Biochemist: A helical glutamine sits in the middle of this site, next to a glutamate. The target is an RNase III domain-containing protein from Lithohypha guttulata, possibly just one domain of it: MGNKSKKAEPNMVSDATVEEITGYHFHDIDLMHEAITAAGMGSDGNKRLALVGDALIRLVTVDDWYPSGKSPADGQKSFTEIGTNEVLSLVGREQGVADIIVHNPCHGRSVPKTTLASSMEAIIGAVWVDSGKSLVDVRRVMQNLHILQD

The starting design is a 94-residue minibinder: SAELLGMIDELERRAEVLAARFKALRRRAEGDSEAVRDVILYQARLNRNEIKLRRMRRFLESGLATPEDKREMRAELDAIRASLAELRRAADAM

The two are predicted to dock like this:
């Protein structure tokens, strides 16, 4: 059976950390932990950070679109291609974010789509807060997550 | 340990080729929301494989991996190889 004493720490082979997924190193570890804590059990969890992240994804998307000179309809289409709960939850699942979210343990790996999408938004919001409001860092994280392409 | 690093090197090379392919496919898919979503999904899956490869390399280079850890790494590398083959098929189908 062997000693499982290292189970209290991240698995060096299978688990990804927030830093590995995003390419961003958090200065405030409590902020990072808030970002990956789902709402529930008497807590809003990451929902406040998710509101910040949602606004940032919209801003970055239209900021990229504006200089292109494309129509407003094209701008909206560009946003719907990357900023929806559907896309955010799919990316989060594929990158292993669902495995690092702190949530009700009775559900196991059953992280709802909306919870996963909100956690992706919360991570982006946390980067904004932790970086001192750096859009450069926010854009880089969005690119590392493949939500945004260069 | 040399064998595992060799496997990591090969899979990183395959992942690099696929990353370039998906980047180009995403540009071609621009304006087709369903196709863009599919490529984003494949890019995310590929990125997770790349993260795992980098972590395993760092762990091997640390000198701290036990024989059990190395057995686990080999199993994971086989899984990554299968995942990259599936991603290649997805790119070929687009």
């Amino acid at each position: 059976m062997g000693n499982k004493s290292k189970k209290a720490e991240p698995n060096m082979v299978s688990d990804a950390t927030v830093e590995e997924i995003t390419g961003y190193h958090f200065h405030d570890i409590d902020l990072m932990h808030e970002a990956i804590t789902a709402a529930g059990m008497g807590s809003d969890g990451n929902k406040r950070l998710a509101l910040v992240g949602d606004a940032l994804i919209r801003l970055v998307t239209v900021d990229d679109w504006y200089p292109s000179g494309k129509s407003p309809a094209d701008g909206q289409k560009s946003f719907t291609e990357i900023g929806t709960n559907e896309v955010l939850s799919l990316v989060g699942r594929e990158q292993g974010v669902a495995d690092i979210i702190v949530h009700n343990p009775c559900h196991g790996r059953s992280v709802p789509k909306t919870t996963l999408a909100s956690s992706m938004e919360a991570i982006i919001g946390a980067v904004w807060v932790d970086s001192g409001k750096s859009l450069v860092d926010v854009r880089r994280v969005m690119q590392n997550l493949h939500i945004l392409q260069d | 340990s040399a064998e595992l690093l060799g496997m990591i090197d090969e899979l990183e090379r395959r992942a690099e080729v696929l990353a370039a392919r998906f980047k180009a496919l995403r540009r071609r898919a621009e304006g087709d929301s369903e196709a863009v979503r599919d490529v984003i999904l494949y890019q995310a899956r590929l990125n997770r494989n790349e993260i795992k490869l980098r972590r395993m390399r760092r762990f091997l280079e640390s000198g701290l991996a036990t024989p059990e850890d190395k057995r686990e790494m080999r199993a994971e590398l086989d899984a990554i190889r299968a995942s990259l083959a599936e991603l290649r098929r997805a790119a070929d189908a687009m």

How do they meet?

Structural biologist: All structures and binding outcomes here are computed, not measured. The binder's second helix lies across that glutamine, target Gln95. Its first helix reaches the target's C-terminal tail, and its third touches target Val13.

Biochemist: Should binder Arg48→Asn bind worse than the starting design?

Structural biologist: Yes, it is predicted to be worse. Asparagine still rests against target Gln95 but cannot keep arginine's salt bridge to Asp99. Farther along the second helix, binder Arg55 loses contacts with target Asn11, Met12 and Asp15.

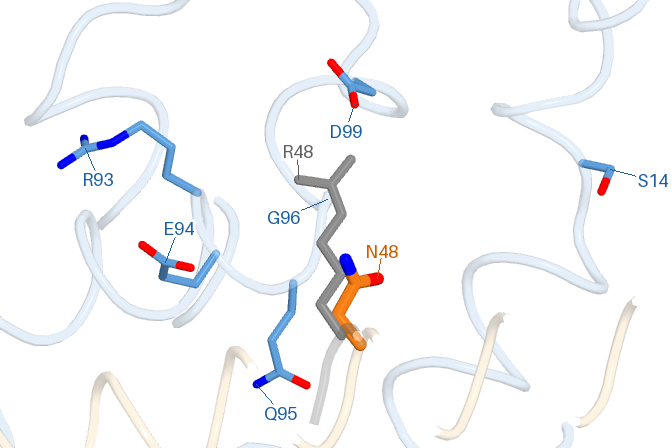
Arg48→Asn near target Gln95 and Asp99, with the old side chain gray, the new one orange and target residues blue. Only one of the repeated predictions is pictured each time, with dashes for its possible hydrogen bonds; a bond that most other predictions lack is treated as absent in the text.

Biochemist: Would Glu30→Asp, Val36→Tyr and Glu76→Met together make a stronger or weaker candidate?

Structural biologist: Much weaker, by prediction. In the binder's loop, Glu30 pairs with target Lys70, whereas the shorter aspartate sits near the like charge of target Glu81. Tyr36 keeps valine's contact with Glu81, and position 76 shifts from target Val13 to Met12. Binder Arg48 also loses its salt bridge. Repulsion may contribute, but no mutation is isolated.

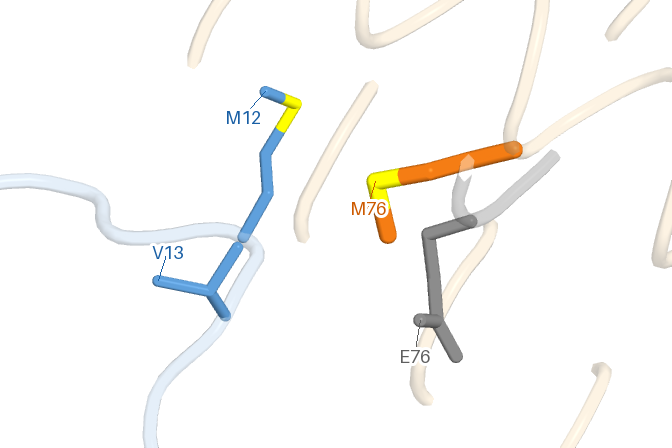
Glu76→Met beside target Met12 and Val13.

Biochemist: Would Gln43→Tyr be a step backward for this binder?

Structural biologist: Yes, modelled binding worsens. Both side chains lie against target His146, but tyrosine lacks glutamine's hydrogen bond to Gln149, and binder Arg26 loses its bond to the target's Ile147 backbone. The tail seems to favor a polar partner that fits over a larger ring.

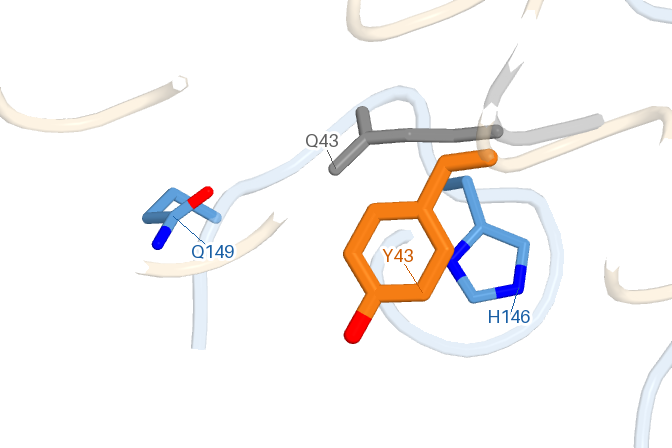
Gln43→Tyr with target His146 and Gln149.

Biochemist: Does Asn47→Leu damage binding?

Structural biologist: It does; predicted binding suffers badly. Asn47, midway along the second helix, hydrogen-bonds to target Gln95 and touches His146. With leucine, the binder has no reliable placement. Leucine is similar in size but its side chain cannot hydrogen-bond, which probably matters in this polar spot.

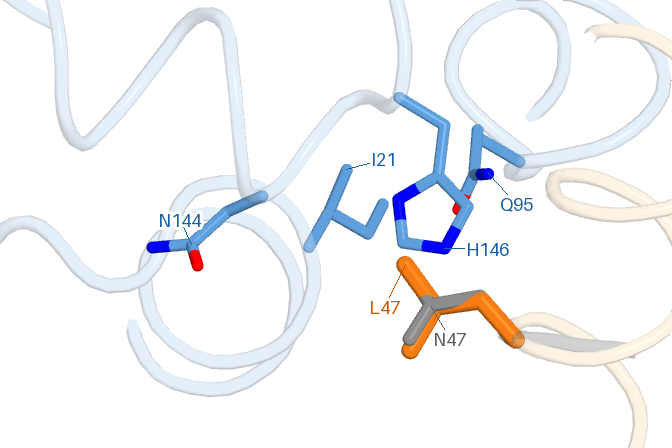
Asn47→Leu among target Ile21, Gln95, Asn144 and His146.

Biochemist: Should we expect Ala44→Asp to bind worse than the best design so far?

Structural biologist: Yes, far worse in the prediction. Alanine's methyl group tucks against target Gln95, while the aspartate variant finds no convincing pose. I infer that a larger, charged group fits poorly so close to the target helix and its Glu94.

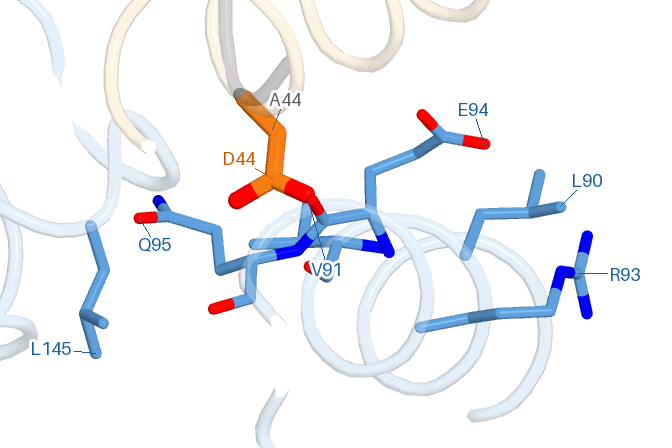
Ala44→Asp laid onto the earlier design's pose, near target Val91, Glu94 and Gln95.

Biochemist: Is a variant with Asp32→Glu, Val36→Leu and Asp69→Glu stronger or weaker?

Structural biologist: Weaker, the prediction suggests. Binder Asp32 grazes target Glu81 and Val36 rests on it, but neither replacement holds a steady contact. Position 69 has none either way. Binder Arg37 switches its salt bridge from target Glu86 to Glu81. Even conservative mutations can rearrange an edge, though their separate effects are unknown.

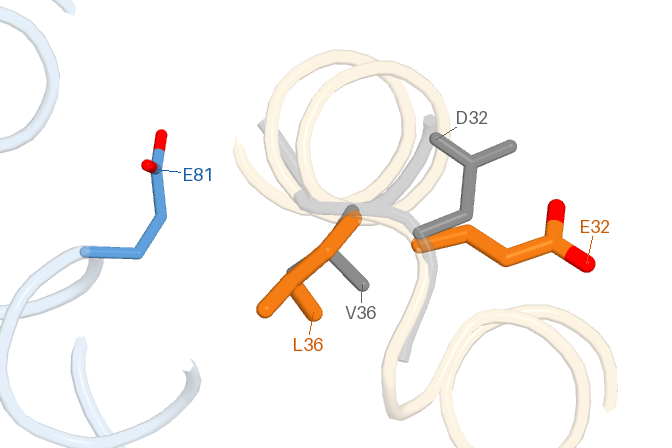
Val36→Leu and Asp32→Glu near target Glu81.

Biochemist: Would Arg26→Gln set the binder back?

Structural biologist: Yes, computed binding weakens. From the first helix, arginine hydrogen-bonds to the backbone of target His146 and Ile147. Glutamine keeps only the packing against Gln149, presumably because it lacks arginine's reach and spread of hydrogen-bond donors.

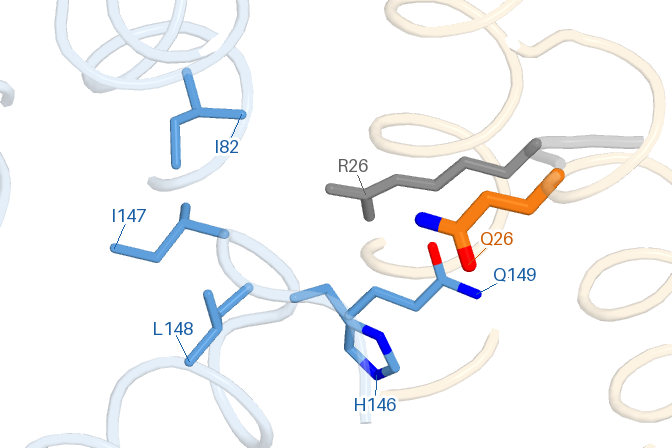
Arg26→Gln beside target His146, Ile147 and Gln149.

Biochemist: Does Leu41→Lys harm binding?

Structural biologist: It doesn't; predicted binding improves. Lysine keeps leucine's contact with target Leu90 and also lies against Glu94, which binder Ala44 now touches too. Its long carbon chain can stand in for leucine, and its positive tip may suit the acidic neighbor, although no salt bridge appears. Lys41 is carried forward.

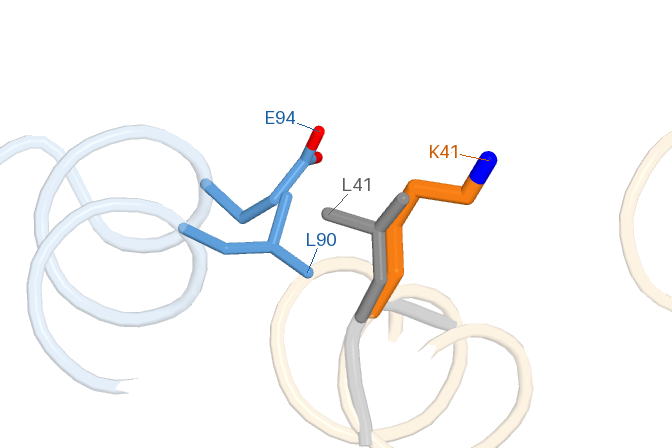
Leu41→Lys with target Leu90 and Glu94.

Biochemist: Should Lys41→Pro bind worse than that new best design?

Structural biologist: Yes, it is expected to be worse. Proline touches target Leu90 but not Glu94, and target Glu81 trades a hydrogen bond with binder Gly31 for one with Ser33. Lacking a backbone NH, proline may also strain the helix. Lysine stays.

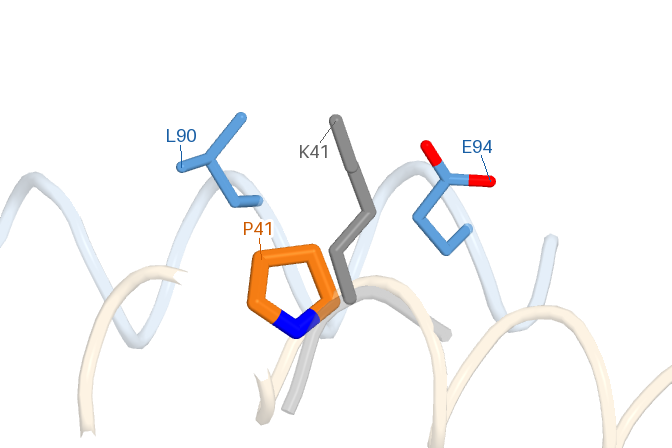
Lys41→Pro with target Leu90 and Glu94.

Biochemist: Would Arg48→Glu give a stronger or weaker candidate?

Structural biologist: Far weaker, as modelled. Arginine contacts target Gln95 and pairs with Asp99, while the glutamate variant cannot be placed with confidence. Putting an acid near target Asp99 and Glu94 plausibly turns attraction into repulsion.

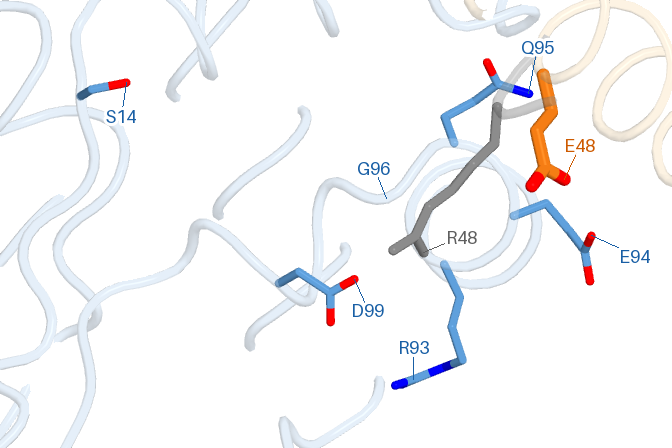
Arg48→Glu near target Glu94, Gln95 and Asp99.

Biochemist: Would Ser33→Arg, Ile51→Tyr and Glu72→Gln be a step backward?

Structural biologist: Yes, a large one in predicted binding. Beforehand, binder Ser33 skims target Lys77 and Glu81, Ile51 sits on Glu20 and Ile21, and Glu72 touches Val13. Afterward, no dependable arrangement emerges. Tyrosine might crowd its site, but any of the three could be responsible.

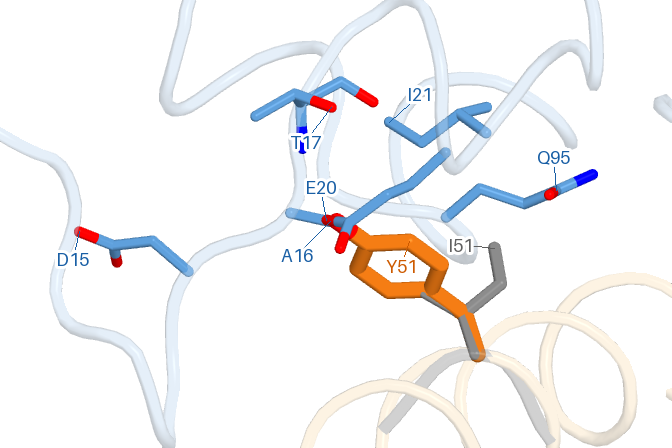
Ile51→Tyr laid onto the earlier design's pose, near target Glu20 and Ile21.

Biochemist: Is Arg26→Thr damaging?

Structural biologist: It is; computed binding falls sharply, and the binder's position becomes uncertain. Threonine is probably too short for arginine's bonds to the target's His146 and Ile147 backbone. As with glutamine, this suggests that reaching the tail matters.

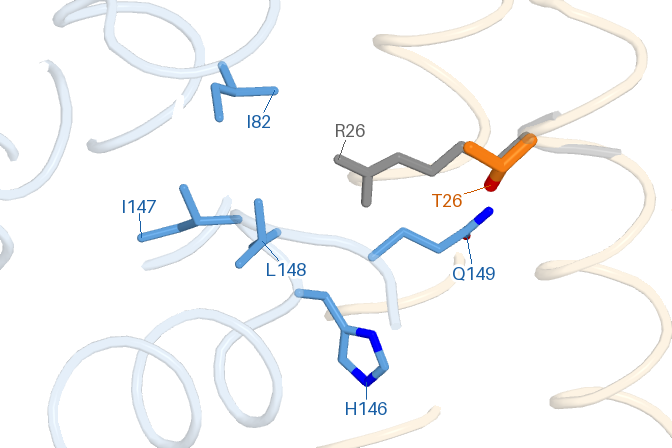
Arg26→Thr laid onto the earlier design's pose, near target His146, Ile147 and Gln149.

Biochemist: Should Gln43→Asp, Arg55→Thr and Glu76→Asn bind worse than the best design so far?

Structural biologist: Yes, the prediction is far worse, with no trustworthy pose. Binder Arg55 pairs with target Glu20 and bonds to the backbone of Asn11, Met12 and Asp15, a network threonine is unlikely to reproduce. But the variant also replaces Gln43, which bonds to target Gln149, and Glu76, which touches Val13, so the cause is unresolved.

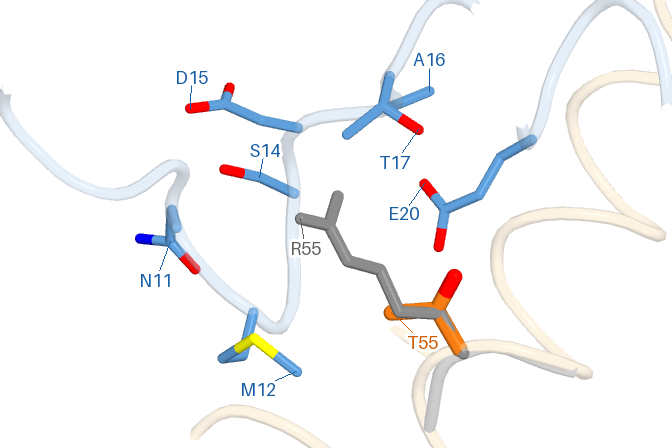
Arg55→Thr laid onto the earlier design's pose, near target Asn11, Met12, Asp15 and Glu20.

Biochemist: Stronger or weaker with Glu30→Gln, Ile51→Leu and Arg55→Tyr?

Structural biologist: Much weaker, by prediction, and without a settled pose. The mutations remove the charges that pair binder Glu30 with target Lys70 and binder Arg55 with target Glu20, and reshape the side chain against target Ile21. Losing those salt bridges is a plausible cause, though not an isolated one.

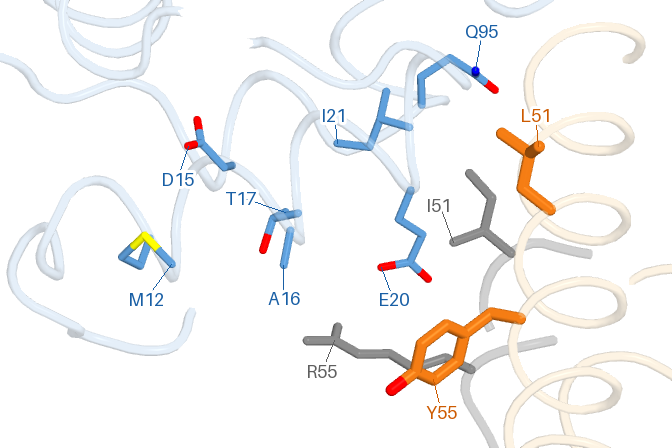
Arg55→Tyr and Ile51→Leu near target Met12, Asp15, Glu20 and Ile21.

Biochemist: Would Asn47→Arg be a step backward?

Structural biologist: No, a predicted step forward. Arginine keeps asparagine's hydrogen bonds to target Gln95 and the Asn144 backbone, still touches His146, and adds bonds to the backbone of Glu20 and Ile21. Its length and donors apparently let it bridge separate stretches of the target, which leucine's chemistry cannot. Elsewhere, binder Arg55 gains bonds to target Ser14, while Ile51 slips off target Ile21. Arg47 is kept alongside Lys41.

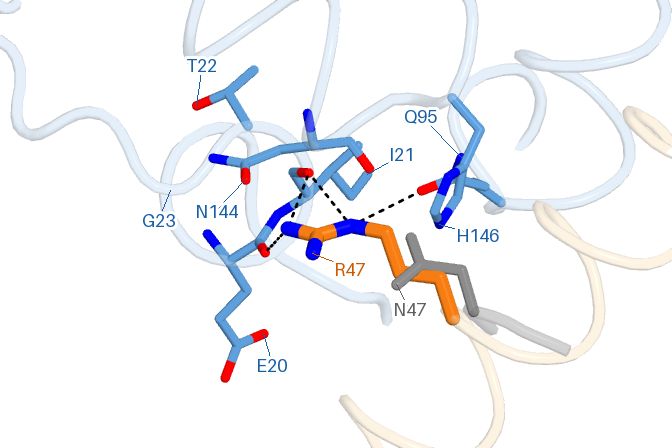
Asn47→Arg among target Glu20, Ile21, Gln95, Asn144 and His146.

Biochemist: Do Arg26→Tyr, Ala44→Ile and Glu76→Lys damage binding?

Structural biologist: They do; modelled binding suffers greatly. Tyr26 touches target Gln149 but loses arginine's backbone bonds, and binder Lys23 lets go of Gln149. Ile44 adds contacts with target Val91 and His146, while position 76 has no steady partner before or after. The loosened tail fits the other Arg26 variants, but isoleucine's bulk could also contribute.

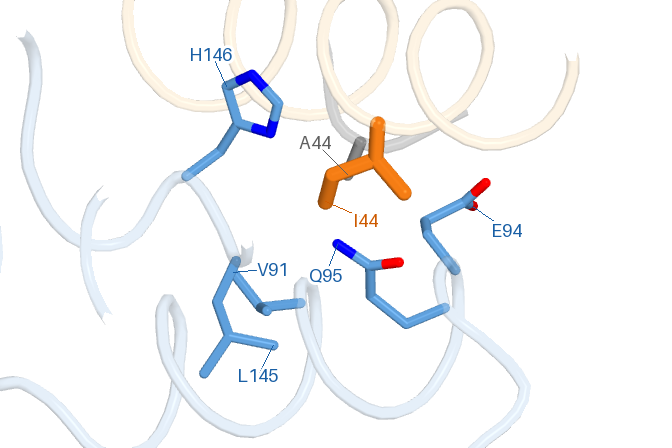
Ala44→Ile among target Val91, Glu94, Gln95 and His146.

Biochemist: Should Ser33→Pro, Arg48→Asn and Phe59→Leu bind worse than the best design so far?

Structural biologist: No, this variant is predicted to bind better, and all three are kept. Pro33 settles against target Glu81, which serine only brushes, and proline is often comfortable at the start of a helix. Asn48 gives up the salt bridge to target Asp99 but lies against Glu94 and Gln95. Leu59 grazes target Met12 and Val13, where phenylalanine by now has no steady contact. Arg48→Asn alone is unfavorable in the starting design, so its companions or the presence of Lys41 and Arg47 may compensate; the contacts don't say which.

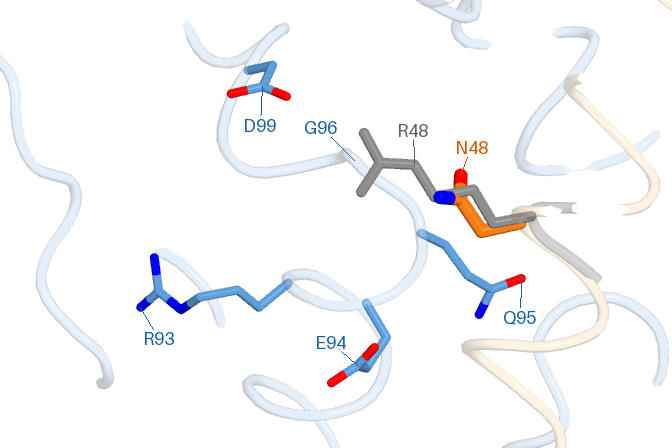
Arg48→Asn near target Glu94, Gln95 and Asp99.

Biochemist: Which design comes out best overall?

Structural biologist: That one, carrying Ser33→Pro, Leu41→Lys, Asn47→Arg, Arg48→Asn and Phe59→Leu. It is predicted to bind far better than the start, with a confidently modelled interface. Its sequence is: SAELLGMIDELERRAEVLAARFKALRRRAEGDPEAVRDVIKYQARLRNNEIKLRRMRRLLESGLATPEDKREMRAELDAIRASLAELRRAADAM

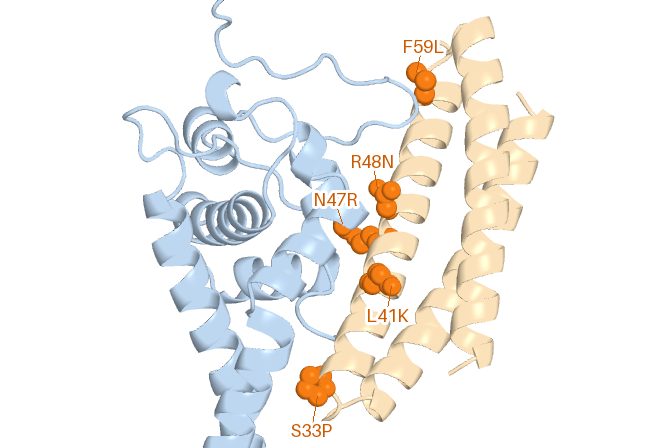
The final complex, with the target pale blue, the binder pale orange and side chains that differ from the start as orange spheres.

Biochemist: So what does this target want from a binder?

Structural biologist: The predictions favor long, positively charged side chains that reach exposed backbone and acidic residues. Binder Arg47 bridges target Gln95 and the backbone of Glu20, Ile21 and Asn144, while binder Arg26 holds the backbone of the target's tail. Binder Arg55 ties target Glu20 to the loop around Met12, although it is only ever changed alongside other residues.

They also favor lysine at binder position 41, against target Leu90 and Glu94, glutamine at 43 for target Gln149, and probably a small residue at 44. Position 48 takes arginine, or asparagine in the final combination with Pro33 and Leu59. They disfavor acids at 44 and 48, leucine at 47, tyrosine at 43, proline within the helix at 41, and every replacement tried for Arg26.